# Side-chain swaps in a minibinder for the ATP synthase epsilon chain

The starting design is a 74-residue minibinder that lays two helices and their neighbouring loops across the strands of its target, the chloroplast ATP synthase epsilon chain of Cyanidium caldarium.

Starting design: SDDEYVEGSGMTIAQLLKEKAEVRELIAELRKSLKSGTPPGAIALNEDEMKAVVAFAEKWVAKSKAAVAKAKAQ

Target: MALTVKVITPDRVVWKKTVEEIILPSSTGQLGILMNHAPLLTALDIGVMRARMVNTWVPLVLLGGFAQIDNNLVTIIVSDAEEVKAIDEEEANKLLAASLANMEKAQSNREKIESMQNLRRARARMQAILSLK

Modelled complex:
Amino acid sequence: MALTVKVITPDRVVWKKTVEEIILPSSTGQLGILMNHAPLLTALDIGVMRARMVNTWVPLVLLGGFAQIDNNLVTIIVSDAEEVKAIDEEEANKLLAASLANMEKAQSNREKIESMQNLRRARARMQAILSLK
Amino acid sequence: SDDEYVEGSGMTIAQLLKEKAEVRELIAELRKSLKSGTPPGAIALNEDEMKAVVAFAEKWVAKSKAAVAKAKAQ
Repeated sequence: MALTVKVITPDRVVWKKTVEEIILPSSTGQLGILMNHAPLLTALDIGVMRARMVNTWVPLVLLGGFAQIDNNLVTIIVSDAEEVKAIDEEEANKLLAASLANMEKAQSNREKIESMQNLRRARARMQAILSLK
Repeated sequence: SDDEYVEGSGMTIAQLLKEKAEVRELIAELRKSLKSGTPPGAIALNEDEMKAVVAFAEKWVAKSKAAVAKAKAQ
């Protein structure tokens, strides 16, 4: 009846729940998974995962990785993940502003890539916070 | 119903080893697909994306190995 979802970093299980639906920040866009989804391996971008639990959507910030779906098990392997309850909104706003400023300053290709990744992270954190309002 | 893996309870060494082994199996499968030129099953990744996933997964496994070693050294 439901999906088992686990979100794993190298040193911890960040999140493990039984859910009705999950929406993943796939590299090609938002990817929706319901029970009995066909086997799938997909890359994940920096973004917000949303999981539906009894008419409630729970957001989780993912910092890049991949997902494997098979037999109603969604295994999400990421470099890091953040629960919204751990994110201070005022700090997240400051980080977003700083990330935008750094984008304007970036000159080298390395700096442009790094600043874009930081901006995506900052935006994802804000999106997750705002989804609960 | 209830999750068998409760968030916040910590990951045992056995669980860390299990997850690492599963990622290693995936790395092997993807490398096999890259070598043959034929992706297995329902992979939504092109060749460049598969290479990126392998590179990511190898780093992930290395970090997990370090985490296991740290846990054993306490």

Every structure and every effect on binding described here is computed, not measured.

From helix 1, Val23, Leu26 and Leu30 cover a hydrophobic patch formed by target Leu41, Phe66 and Ile77, while Glu19 and Glu22 form salt bridges with target Lys6. From helix 2, Phe56 lies against target Phe66 and its neighbours, and Trp60 against target Ile8, Thr9, Pro10 and Ile77. The connecting loop runs alongside target Leu41.

Each round makes swaps in the baseline, the best design so far. Residues belong to the binder unless marked as the target's.

## 1. D2Q, L26W, F56D

What do D2Q, L26W and F56D do to the starting design?

Result: Predicted binding is much weaker, and no reliable pose emerges. Asp2 has no lasting contact, but Leu26 and Phe56 both cover target Phe66. Crowding at 26 or burying a charge at 56 could be responsible.

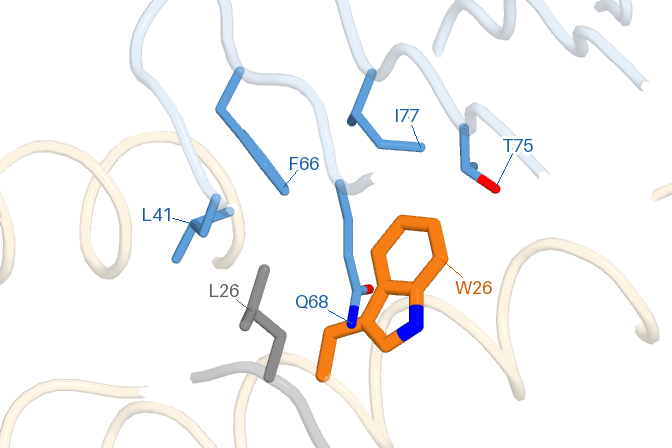
L26W beside target Leu41, Phe66 and Ile77, with the old side chain gray, the new one orange and target residues blue. Only one of the repeated predictions is pictured each time, with dashes for its possible hydrogen bonds; the text counts only contacts that most of the models share.

## 2. L45M, S64N

How do L45M in the connecting loop and S64N in helix 2 fare?

Result: Predicted binding is improved, and this becomes the baseline. The longer Met45 keeps leucine's contacts with target Leu41 and Thr42 and also reaches target Ala43. Asn64, like serine, hydrogen-bonds to the backbone of target Pro10. Neither swap can be credited alone.

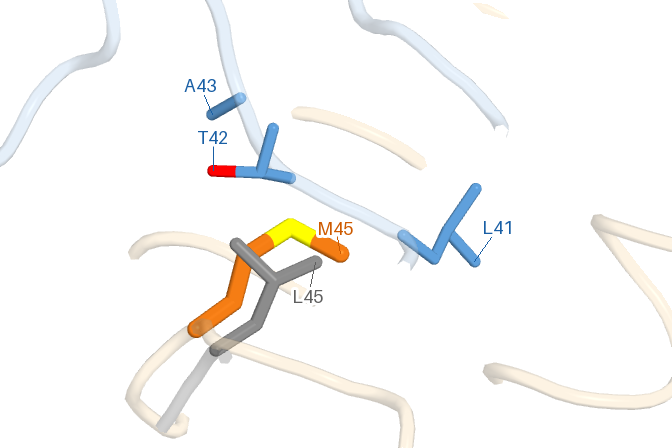
L45M beside target Leu41, Thr42 and Ala43.

## 3. E22R, E29L, A42S

What follows from E22R and E29L in helix 1, with A42S in the connecting loop?

Result: Predicted binding is stronger, and all three are carried forward. Arg22 trades the salt bridge with target Lys6 for a hydrogen bond to target Gln68, despite lying near the lysine's positive charge. Position 29 stays off the interface, and Ser42 retains alanine's contacts, so the source of the gain is unclear.

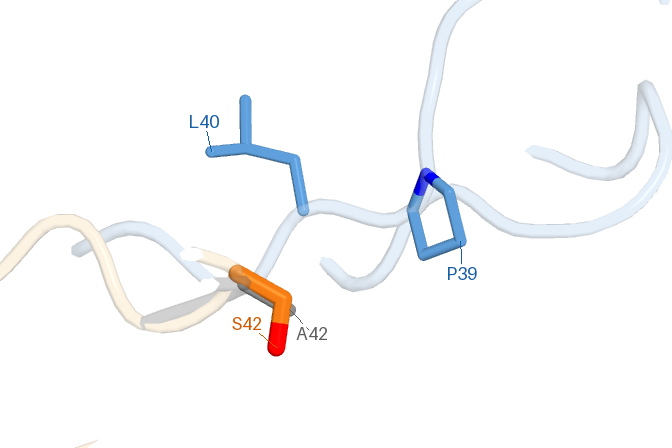
A42S beside target Pro39 and Leu40.

## 4. A44Y, W60M

What if the loop swap A44Y accompanies W60M in helix 2?

Result: Predicted binding is sharply reduced, and the binder cannot be placed with confidence. In the baseline, Ala44 pairs its backbone with target Leu41, while Trp60 packs broadly and hydrogen-bonds to the backbone of target Val78. Losing that ring is a plausible cause, though tyrosine's bulk may contribute.

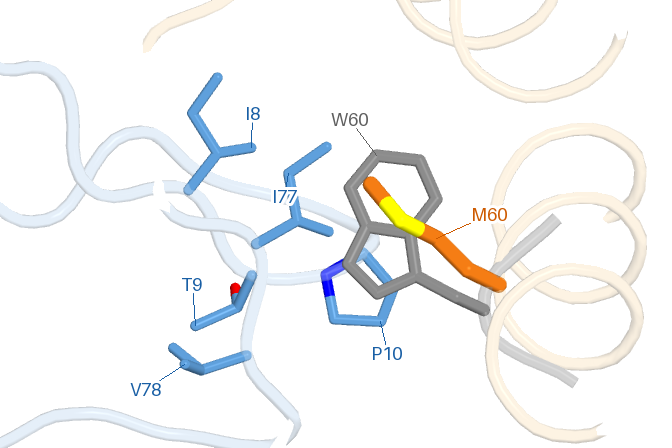
W60M beside target Ile8, Pro10, Ile77 and Val78.

## 5. S9A, L26V

Do S9A in the N-terminal loop and L26V in helix 1 matter?

Result: Predicted binding is essentially unchanged, and the baseline stays. Ala9 keeps the backbone hydrogen bond with target Val13, which needs no hydroxyl. The shorter Val26 loses target Gln68 but still covers target Leu41 and Phe66.

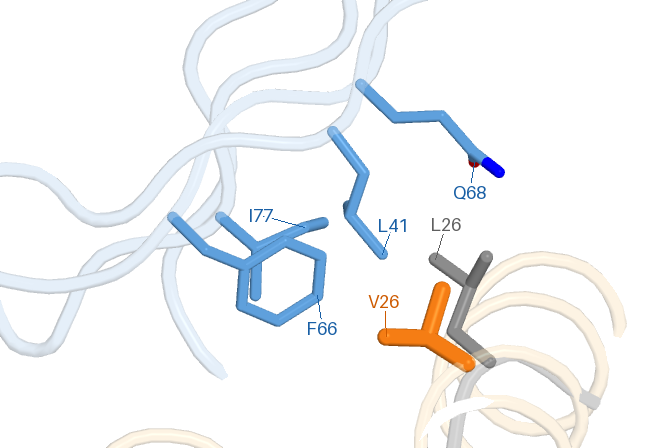
L26V beside target Leu41, Phe66 and Gln68.

## 6. G8A, R22V, S42T

What comes of G8A, R22V and S42T?

Result: Predicted binding is about the same. Ala8 loses glycine's faint touch on target Arg12, and Thr42 behaves like serine. Val22 gives up both the bond to target Gln68 and the like charge near target Lys6, changes that may offset each other.

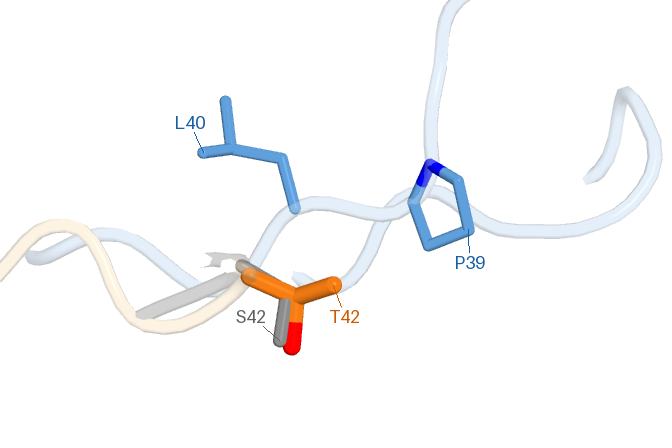
S42T beside target Pro39 and Leu40.

## 7. L26I, W60M

How does L26I combine with W60M?

Result: Predicted binding is far weaker. Ile26 keeps leucine's partners, whereas Met60 loses target Thr9 and the hydrogen bond to target Val78. This points toward position 60, since methionine has neither tryptophan's flat ring nor its NH donor.

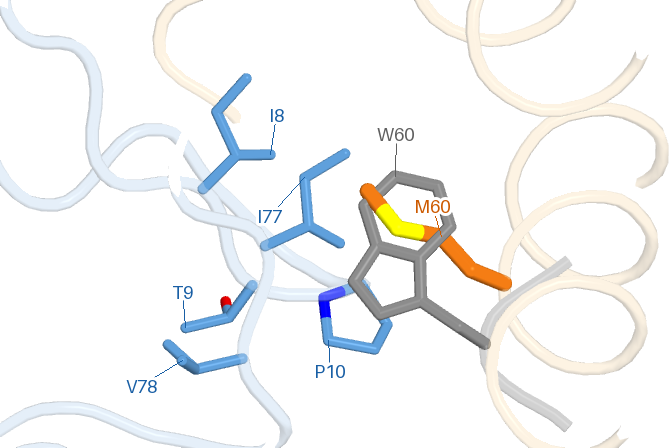
W60M beside target Ile8, Thr9, Pro10 and Val78.

## 8. L30V, S42V, N64Y

What is the effect of L30V, S42V and N64Y?

Result: Together they are expected to hurt badly. Val30 only grazes target Leu41, and Tyr64 still touches target Pro10 but loses the hydrogen bond to its backbone. Val42 preserves serine's contacts, making the other two the likelier causes.

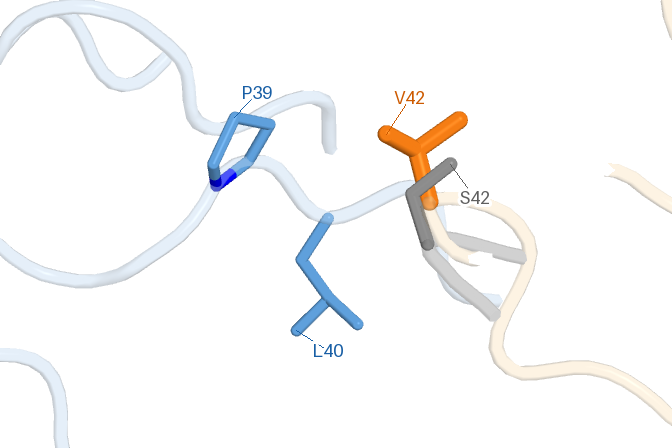
S42V beside target Pro39 and Leu40.

## 9. Q15E, S42T, E49D

Where do Q15E, S42T and E49D lead?

Result: Predicted binding is effectively unchanged, so none is kept. Position 15 in helix 1 remains off the interface, and Thr42 still rests on target Pro39. In helix 2, Asp49 retains glutamate's hydrogen bond to target Ser27 and adds contact with target Ala43, without evident benefit.

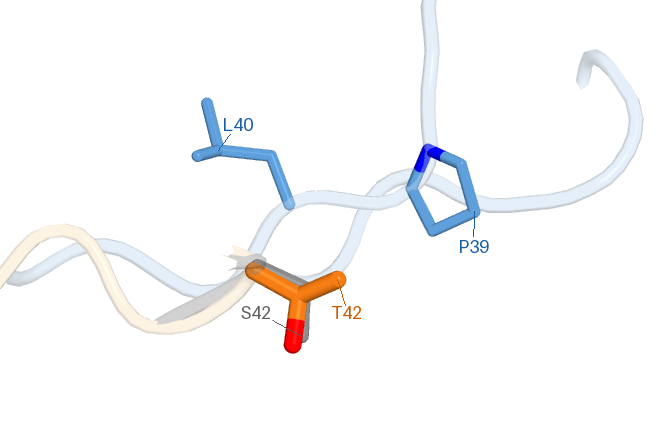
S42T beside target Pro39 and Leu40.

## 10. G8Y, E19Y

What happens with two tyrosines, G8Y and E19Y?

Result: Predicted binding stays roughly level. Tyr8 gains contacts with target Val14 and Glu83 and takes over Ser9's backbone bond to target Val13. Tyr19 still touches target Ile8 but replaces the salt bridge to target Lys6 with a hydrogen bond. Gains and losses may balance.

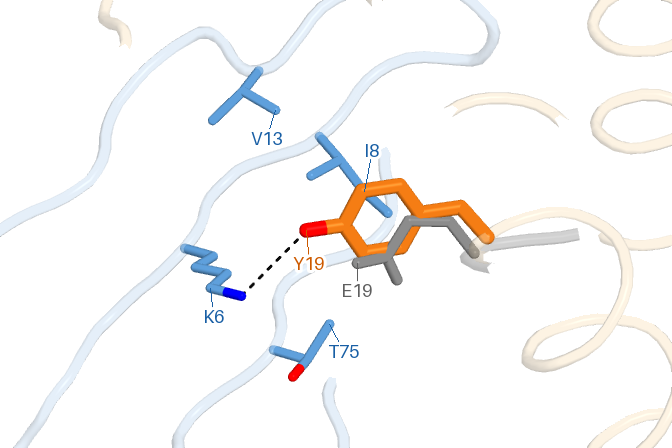
E19Y beside target Lys6 and Ile8.

## 11. S42F, K63L

How do the hydrophobic swaps S42F and K63L fare?

Result: Predicted binding is virtually unchanged. Phe42 keeps the contact with target Pro39 and the backbone bond to target Leu41, suggesting that the side chain matters little here. In helix 2, Leu63 meets target Pro10 as lysine does.

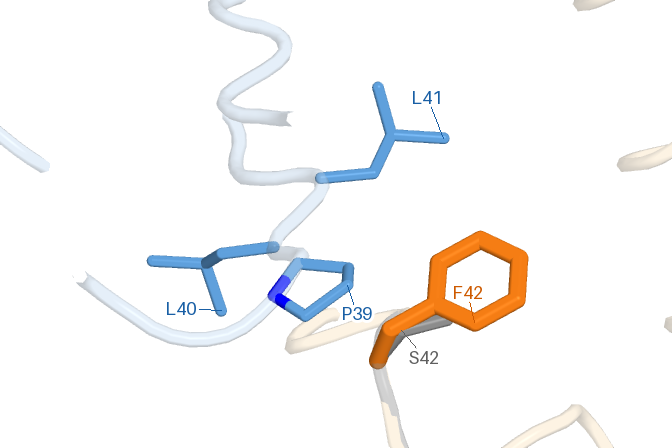
S42F beside target Pro39, Leu40 and Leu41.

## 12. G10F, M45I

What do the loop swaps G10F and M45I bring?

Result: Predicted binding is reduced. Branched Ile45 holds target Leu41 but loses methionine's reach to target Thr42 and Ala43. Phe10 leans on target Asp11, whereas glycine brushes target Val13. Lost packing or an altered N-terminal loop could explain the drop.

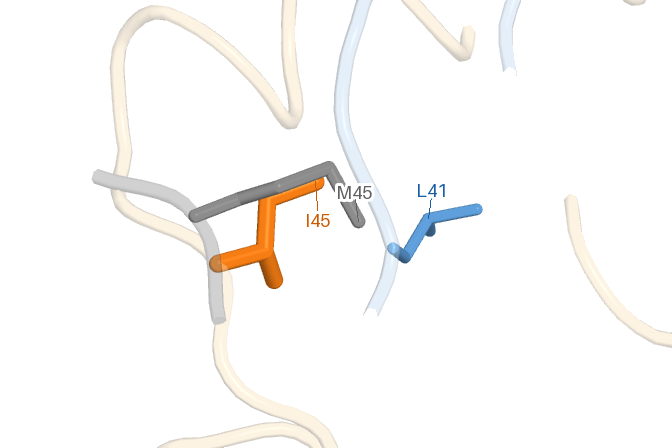
M45I beside target Leu41, with the old binder laid onto the new pose.

## 13. R22S, V23L, W60A

How does the baseline respond to R22S, V23L and W60A?

Result: Predicted binding is greatly reduced. Ser22 loses the bond to target Gln68, and position 23 shifts from target Ile77 to target Phe66. Of tryptophan's partners, Ala60 retains only target Pro10, probably the costliest change.

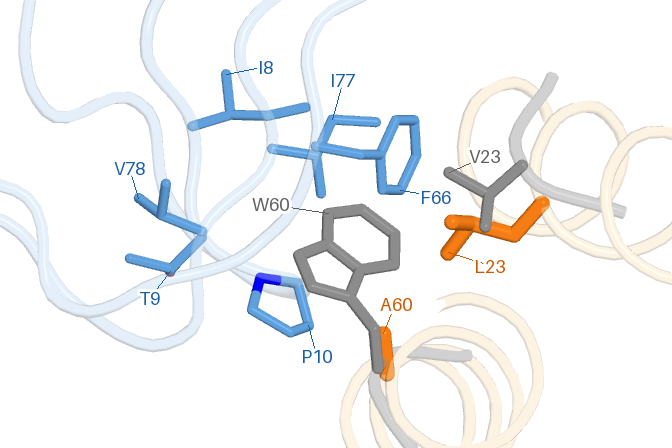
W60A and V23L beside target Ile8, Pro10, Phe66 and Ile77.

## 14. V53L, N64I

What about V53L and N64I, both in helix 2?

Result: Predicted binding is much weaker. Leu53 keeps target Phe66 but loses target Ala43, and the nonpolar Ile64 side chain cannot hydrogen-bond to target Pro10. The parallel with round 8 suggests that this bond matters, though neither round isolates it.

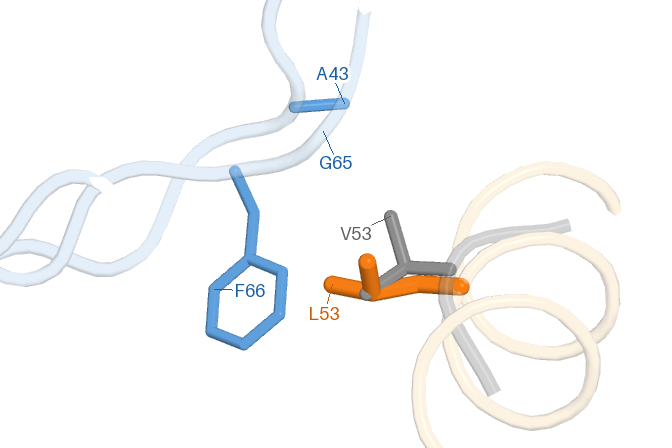
V53L beside target Ala43, Gly65 and Phe66.

## 15. E19Q, R31K, I43V

Do E19Q, R31K and I43V make a difference?

Result: Predicted binding is about the same. Gln19 stays on target Ile8 without the salt bridge to target Lys6, so that bridge appears dispensable. Position 31 in helix 1 has no lasting contact, and either loop residue at 43 merely skims target Leu41.

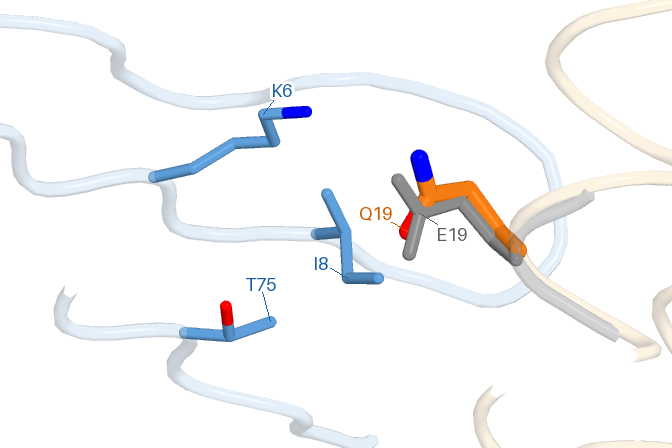
E19Q beside target Lys6, Ile8 and Thr75.

## 16. S42T, W60L

What does pairing S42T with W60L do?

Result: The pair is expected to hurt severely and yields no dependable pose. Thr42 is tolerated in rounds 6 and 9, which implicates Leu60. Though hydrophobic, leucine cannot supply tryptophan's broad face or its hydrogen bond to target Val78.

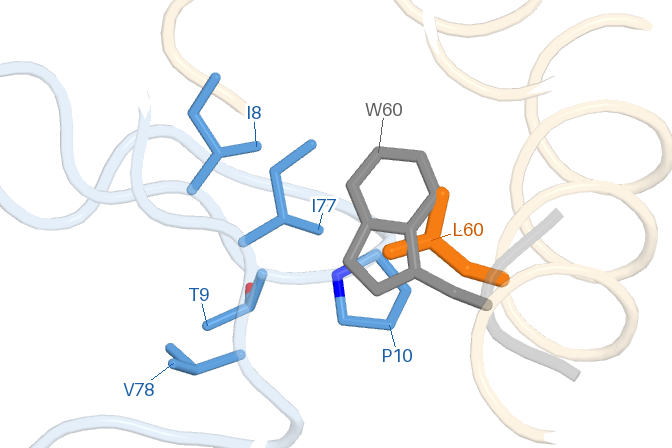
W60L beside target Ile8, Pro10, Ile77 and Val78.

## 17. L17E, L26V, K65E

How do L17E, L26V and K65E perform?

Result: Predicted binding is essentially unchanged. Helix positions 17 and 65 have no lasting target contact before or after. Val26 again keeps leucine's hydrophobic partners while letting go of target Gln68.

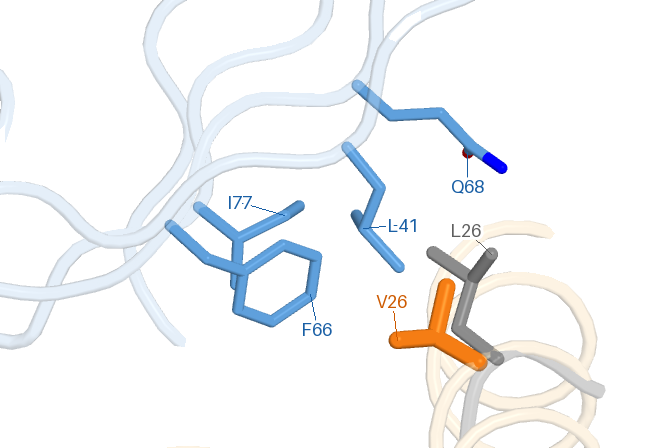
L26V beside target Leu41, Phe66 and Gln68.

## 18. L26V, E49D, K59E

What happens when L26V joins E49D and K59E?

Result: Predicted binding is slightly improved, making this the baseline. Val26 packs as in round 5, Asp49 again adds target Ala43, and position 59 in helix 2 stays off the interface. L26V and E49D each appear in neutral rounds, and the contacts do not explain this small gain.

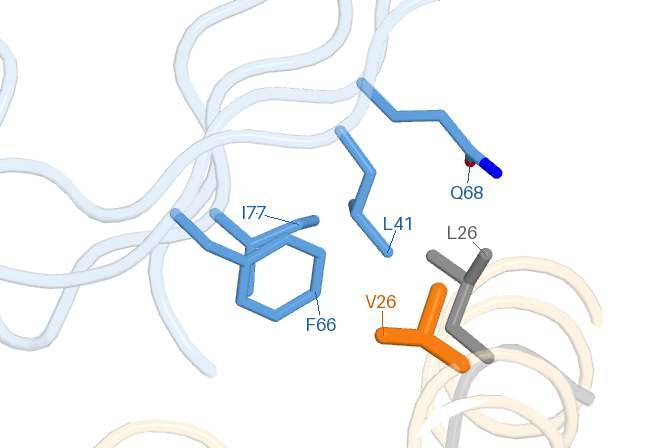
L26V beside target Leu41, Phe66 and Gln68.

## 19. R22K, A44N

What do R22K and A44N change?

Result: Predicted binding is roughly unchanged, and the baseline stands. Lys22 remains near target Lys6 but loses the contact that arginine now makes with target Thr75. Asn44, like alanine, touches target Leu40 and pairs its backbone with target Leu41.

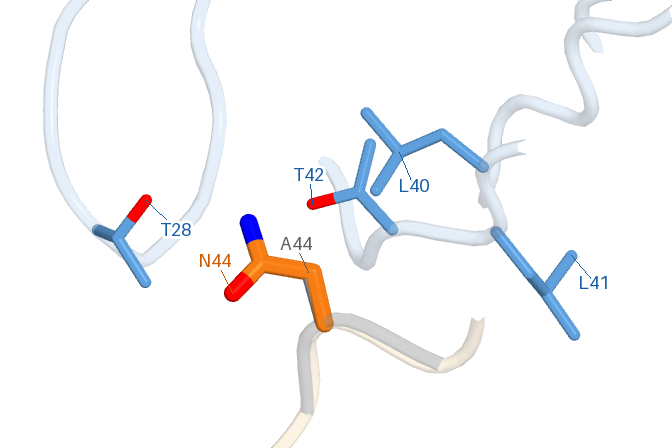
A44N beside target Thr28, Leu40, Leu41 and Thr42.

## The best design and what the target wants

The best design comes from round 18, with predicted binding far stronger than the start's. It carries E22R, L26V, E29L, A42S, L45M, E49D, K59E and S64N.

Final design: SDDEYVEGSGMTIAQLLKEKARVREVIALLRKSLKSGTPPGSIAMNEDDMKAVVAFAEEWVAKNKAAVAKAKAQ

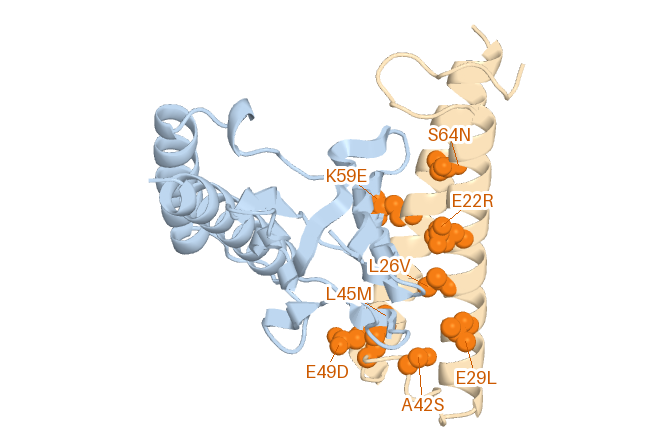
The final complex, with the target pale blue, the binder pale orange and side chains that differ from the start as orange spheres.

The predictions favor an aromatic centre on the target's hydrophobic strands. Trp60 has the strongest support, as every variant replacing it fares far worse. Phe56 also packs broadly, though it is replaced only once, alongside other swaps. Around them, the favored designs use modest aliphatic side chains: Val23, valine or leucine at 26, Leu30 and Val53, with the longer Met45 reaching target Ala43.

At the edges, the predictions favor a small hydrogen-bond donor such as asparagine at 64, an acidic residue at 49 facing target Ser27, and backbone pairing from 42 and 44 to target Leu41. Positions 19, 22 and 42 accept varied side chains, and salt bridges to target Lys6 appear optional.

Since the swaps come in groups, individual blame is an inference, but the predictions argue against shrinking Trp60, charging position 56, placing a large ring at 26, shortening the reach of 30 or 45, and giving up the hydrogen bond at 64.